Q: The target is a DUF2249 domain-containing protein from Burkholderiales: MSLTTYGTQIDLRDIPARDRVALLFNTYRLLQSGQSMELLSDEDLAPLQTEFRLRQPAGFSWAPTEIGPVAWRVRVVRLSHREREVPCGGGCACV

The starting nanobody is: QVQLVESGGGLVQPGRSLRLSCAASGYTGIIIRYAWYRQAPGKQRELVASIYLDIFIKYADSVKGRFTISRDNGKNTVYLQMNSLKPEDTAVYYCNVNSRNYWGQGTQVTVSS

A: All structures and binding changes here come from computed predictions rather than lab measurements.

Q: With each chain numbered sequentially, how does Y27P/N98L fare?

A: Binder Y27 in CDR1 grazes target T8, and N98 in CDR3 grazes target T8 and Q9. The pair is inferior by the score, so the start remains the working design. The binder shifts, and its K58 gains a salt bridge to target D14 while its Y52 loses a hydrogen bond there, possibly a poor trade.

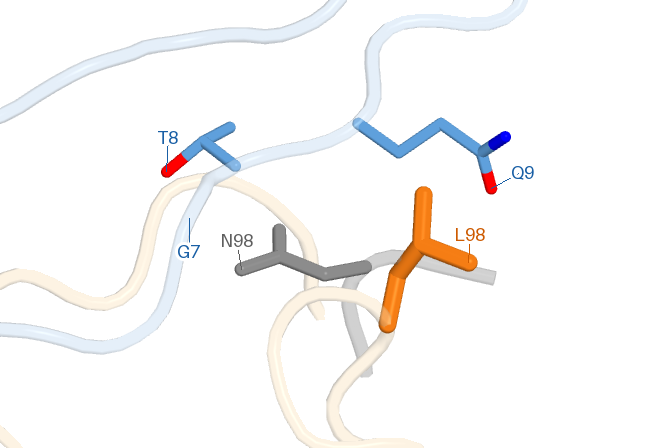
N98L near target G7, T8 and Q9, with the old side chain gray, the new one orange and target residues blue. These views use one predicted model apiece and draw its polar contacts as dashes; the text counts only contacts that most of the models share.

Q: What about I30R/Y52T?

A: Binder I30 in CDR1 rests on target L30 and L31. Y52 in CDR2 hydrogen-bonds to target D14 and lies against I15 and L23. The swaps are predicted to be very harmful, and no reliable pose emerges. A charge beside leucines or the missing ring could each be responsible.

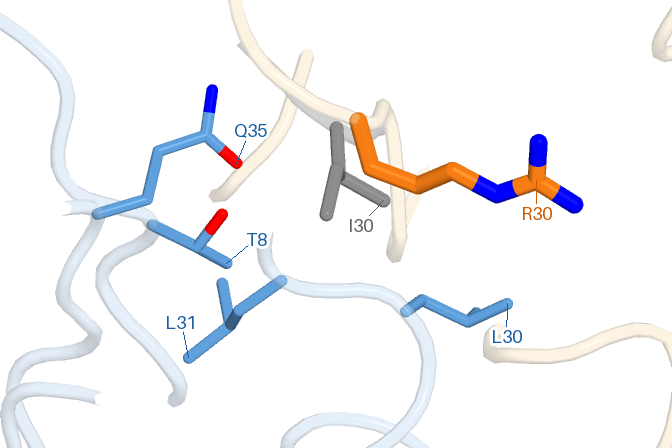
I30R beside target T8, L30 and L31.

Q: And Y27L/I30L?

A: This replaces the tyrosine brushing target T8 and the isoleucine on target L30 and L31. By the score, it is inferior. The pose moves, and binder position 30 still meets both leucines while 27 has no lasting contact. Shape may matter as well as hydrophobicity.

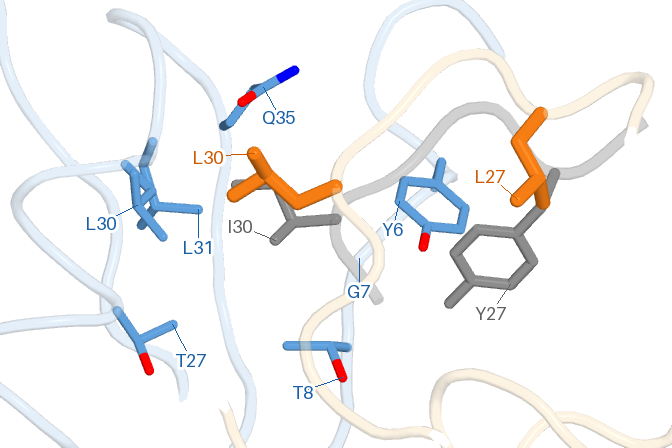
Y27L/I30L near target T8, L30 and L31.

Q: What does F56Y do alone?

A: Binder F56 in CDR2 covers target I15 and P16. Adding a hydroxyl is predicted to be helpful, and F56Y enters the working design. The pose adjusts, but the ring keeps the same partners, so the contacts don't explain the gain.

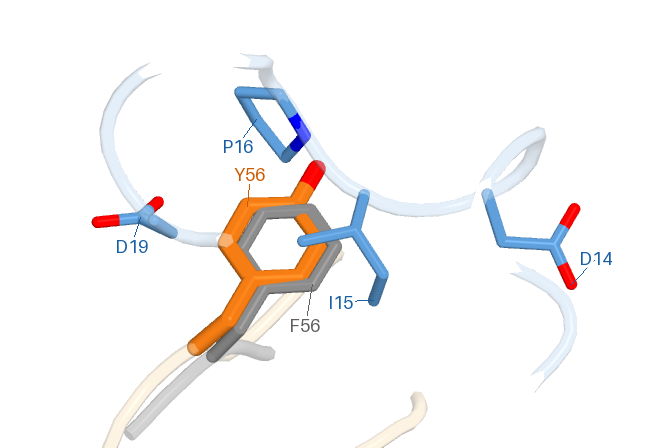
F56Y beside target I15 and P16.

Q: How about I30L/Y52R?

A: Binder I30 touches the target's leucine pair, and Y52 meets target D14, I15 and L23. The result is far inferior by the score, and the binder cannot be placed with confidence. Arginine could in principle pair with D14, but probably replaces the ring's packing poorly.

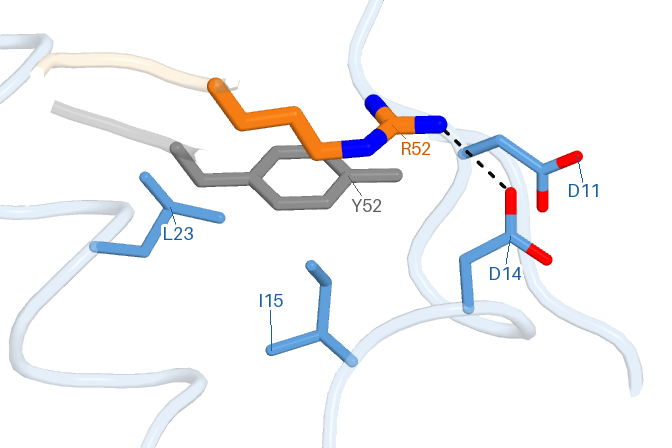
Y52R near target D11, D14, I15 and L23.

Q: What happens with Y56G?

A: It removes the ring lying on target I15 and P16. This is predicted to be very harmful, leaving the pose uncertain. Glycine offers no side chain to cover that patch and may also loosen the loop.

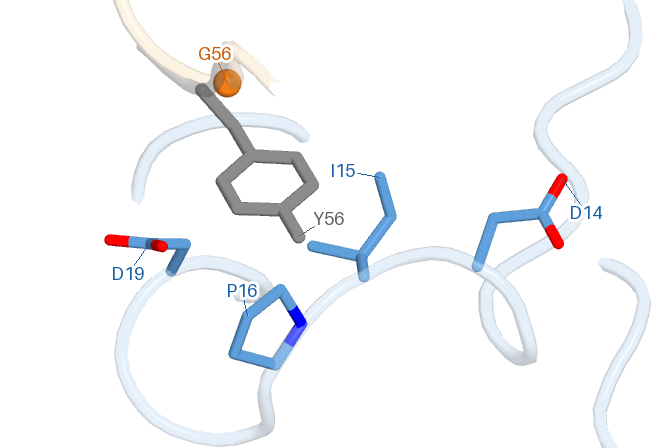
Y56G laid onto the earlier design's pose, near target I15 and P16.

Q: And I55V/Y56M?

A: In CDR2, I55 contacts target A22 and L23, while Y56 covers target I15 and P16. The variant is far inferior by the score, with no dependable pose. Flexible methionine may be a poor substitute for a flat ring, though this trial doesn't separate the swaps.

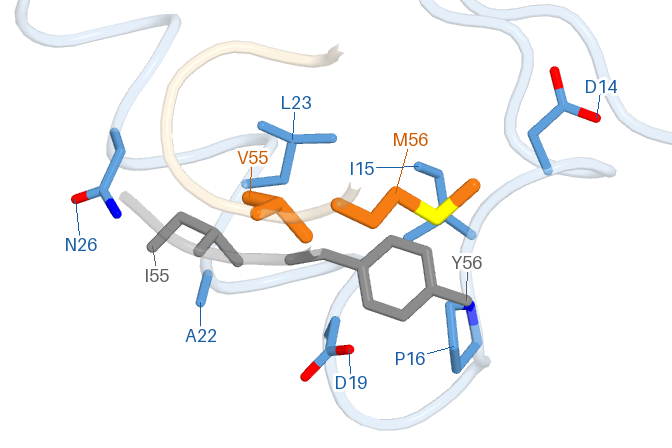
I55V/Y56M near target I15, P16, A22 and L23.

Q: What comes of I32L/Y102R?

A: I32 in CDR1 sits against target T8, I10 and T27, and Y102 in CDR3 has no consistent partner. Together the swaps are predicted to be harmful. The pose shifts, binder L32 misses target I10, and binder I30 loses target L31. Leucine's branching may fit less well, while the new arginine finds no steady contact.

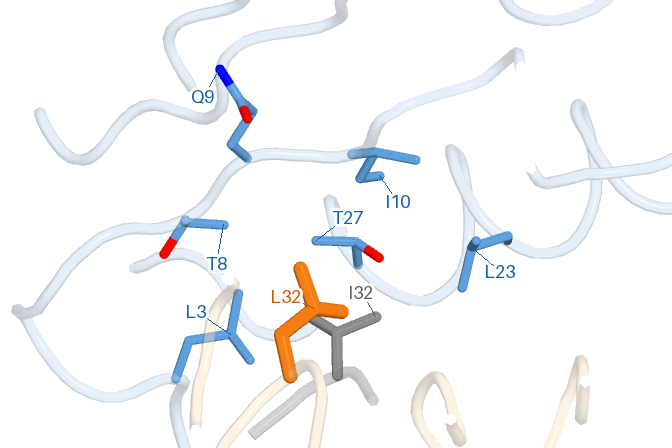
I32L among target T8, I10 and T27.

Q: How does Y56F/I57T do?

A: Binder Y56 lies on target I15 and P16, and its neighbor I57 makes no stable contact. This pair is inferior by the score. Phenylalanine keeps both partners and also touches target D14, so lost packing is no explanation. The earlier single swap suggests that the missing hydroxyl contributes.

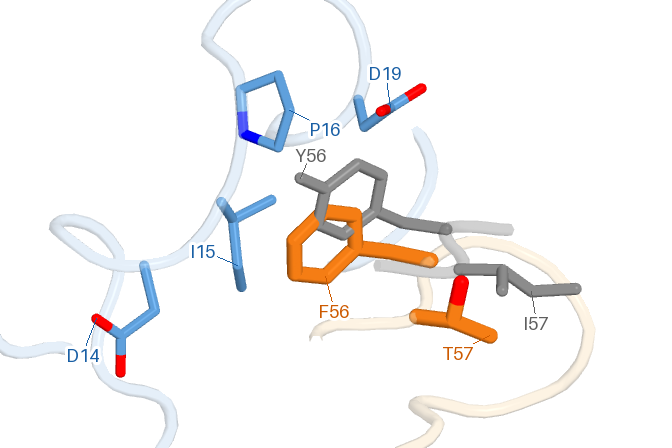
Y56F/I57T near target D14, I15 and P16.

Q: And Y56R/Y102L?

A: Of these binder tyrosines, only Y56 steadily touches the target, at I15 and P16. Replacing both is predicted to be very harmful. There is no trustworthy pose to inspect, but losing the ring at 56 is the likelier cause.

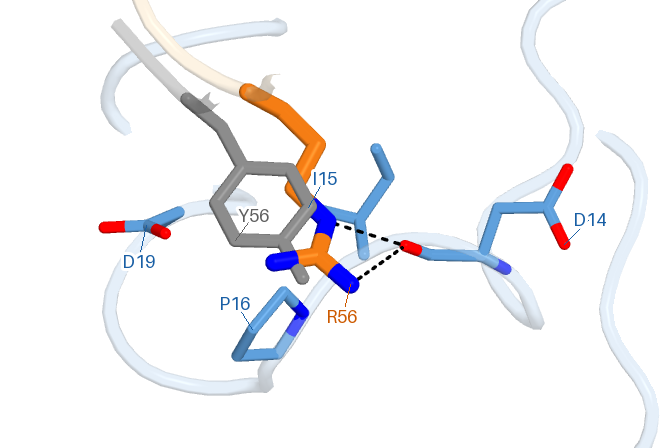
Y56R near target I15, P16 and D19.

Q: What about Y52F/L53M?

A: Binder Y52 hydrogen-bonds to target D14, and neighboring L53 nestles against the target helix at L23, N26 and L30. By the score, the variant is far inferior, and its placement is unresolved. Phenylalanine cannot make that hydrogen bond, and methionine may fit the helix less snugly; either could matter.

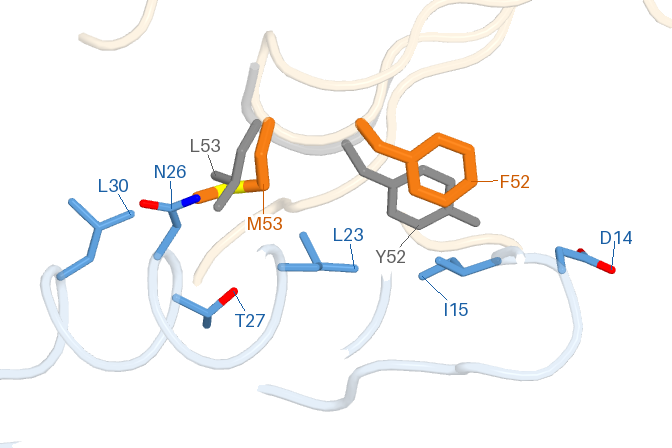
Y52F/L53M near target D14, L23, N26 and L30.

Q: How does T28P/I32V turn out?

A: In CDR1, T28 has no regular partner, and I32 touches target T8, I10 and T27. The pair is superior by the score and joins the working design. P28 meets target Y6, and V32 keeps the old contacts while adding target L23. Binder Y27 now hydrogen-bonds to the backbone of target G7, and the backbone of binder I30 to target T8. Rigid proline and compact valine may together seat the loop better.

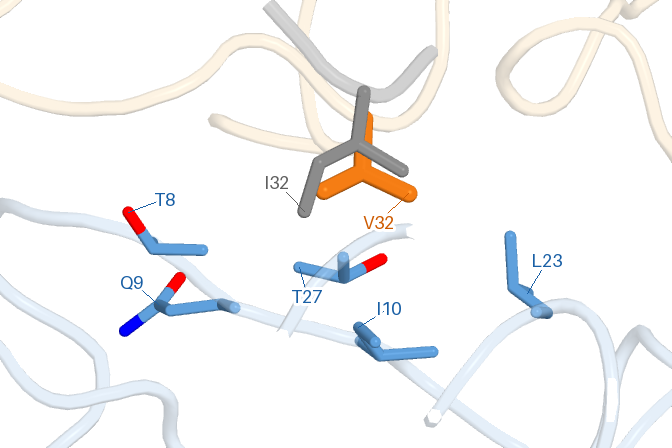
I32V among target I10, L23 and T27.

Q: What does R33Y/Y56K do?

A: R33 in CDR1 skims target D14, and binder Y56 now rests on target P16. The change is predicted to be harmful. K56 forms a salt bridge with target D19, and Y33 hydrogen-bonds to the backbone of target D11. However, the binder moves and loses the hydrogen bonds from its Y27 to target G7 and its Y52 to target D14. The new contacts apparently don't repay those losses.

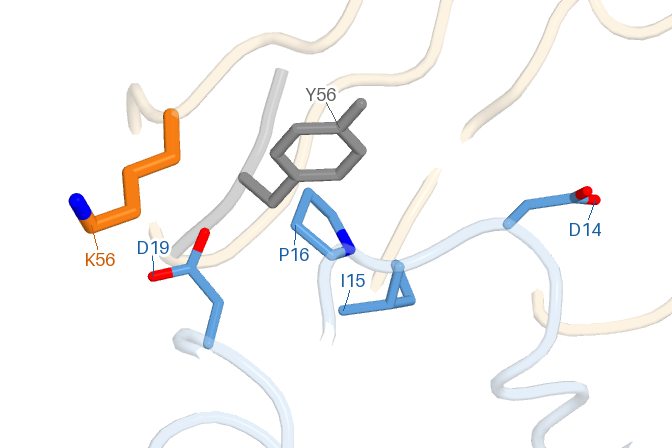
Y56K near target P16 and D19.

Q: And I55V/N98G?

A: Binder I55 now contacts target D19, A22 and L23, while N98 only brushes target G7 and Q9. These swaps are predicted to be helpful, and the working design takes both. V55 adds target N26, and G98 has no steady partner. Binder D54 gains a hydrogen bond to target N26, and R100 trades one with target Q9 for a salt bridge to target D11. Smaller side chains may let their neighbors settle, though neither swap can be credited alone.

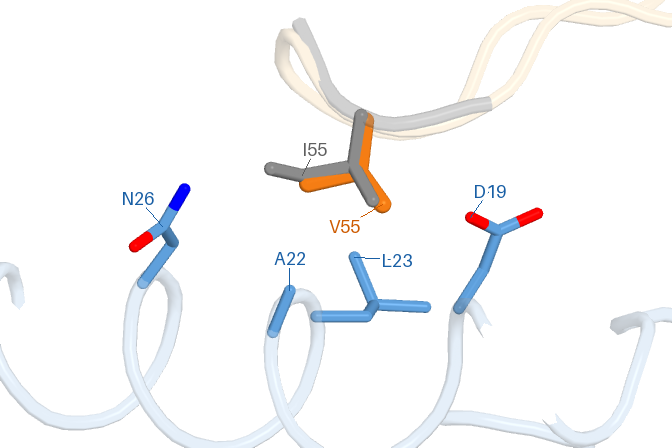
I55V against target D19, A22, L23 and N26.

Q: What about S99V?

A: S99 in CDR3 leans on target Q9. The swap is predicted to be harmless but no real gain, so serine stays. Valine keeps that contact, and new hydrogen bonds elsewhere come with lost packing between binder Y27 and target G7. The position seems to accept either small residue.

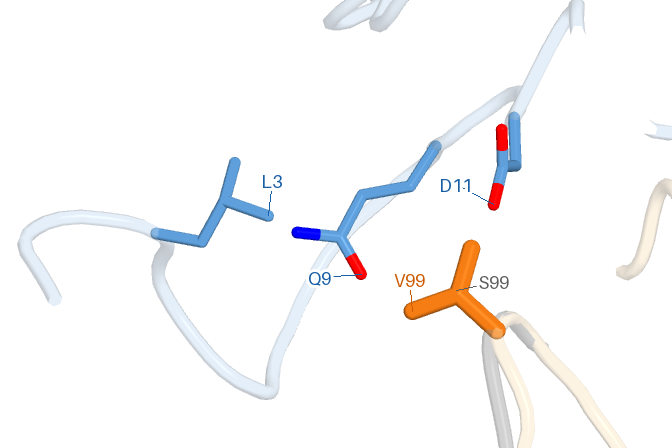
S99V near target L3, Q9 and D11.

Q: How does Y27N/I30T fare?

A: Binder Y27 packs against and hydrogen-bonds to target G7, and I30 engages target T8, L30 and L31. The outcome is far inferior by the score. N27 has no lasting contact, T30 keeps only target L30, and binder P28 leaves target Y6. Smaller polar residues probably undo CDR1's packing.

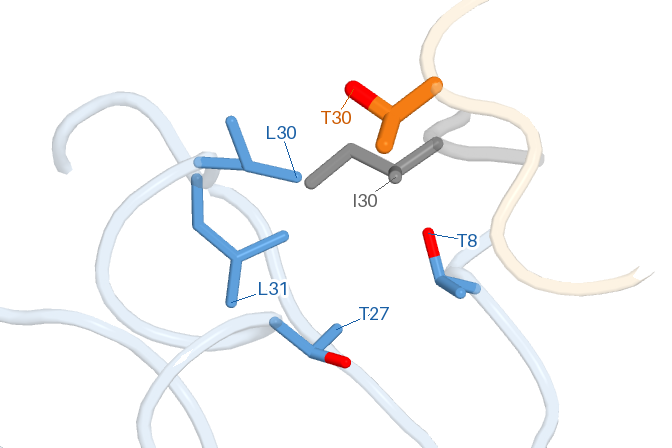
I30T beside target T8, L30 and L31.

Q: And V55M/R100K?

A: Binder V55 sits on target D19, A22, L23 and N26, and R100 in CDR3 forms salt bridges with target D11 and D14. The pair is predicted to be harmful. Lysine holds neither bridge despite its charge, M55 loses target D19, and binder D54 loses its bond to target N26. Arginine's broad, forked tip may suit the aspartates better, and methionine may crowd the helix.

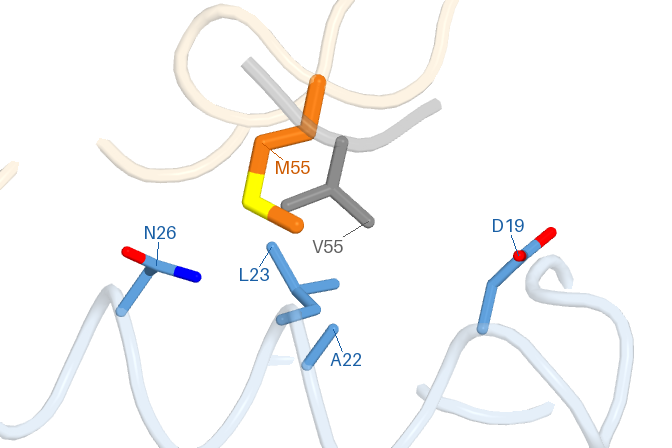
V55M against target D19, A22, L23 and N26.

Q: Which design is best overall?

A: The one carrying T28P/I32V/I55V/F56Y/N98G, which is far superior to the start by the score and has a confidently predicted interface: QVQLVESGGGLVQPGRSLRLSCAASGYPGIIVRYAWYRQAPGKQRELVASIYLDVYIKYADSVKGRFTISRDNGKNTVYLQMNSLKPEDTAVYYCNVGSRNYWGQGTQVTVSS

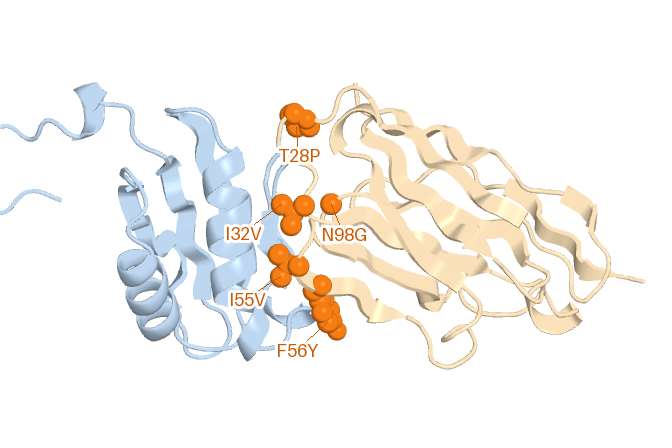
The final complex, with the target pale blue, the binder pale orange and side chains that differ from the start as orange spheres.

Q: What does this target want from a binder?

A: The predictions favor tyrosines at binder 52 and 56, the first bonding to target D14 and covering I15 and L23, the second lying on target I15 and P16. They favor branched hydrophobic residues along the target helix, namely binder I30, V32, L53 and V55, with D54 bonding to target N26. Binder Y27 and P28 hold the target loop at Y6 and G7, and binder R100 pairs with target D11 and D14.

They disfavor removing the ring at binder 56. From paired swaps, and so less certainly, they also disfavor replacing Y27 or Y52, polar or charged residues at 30, leucine at 32 and lysine at 100.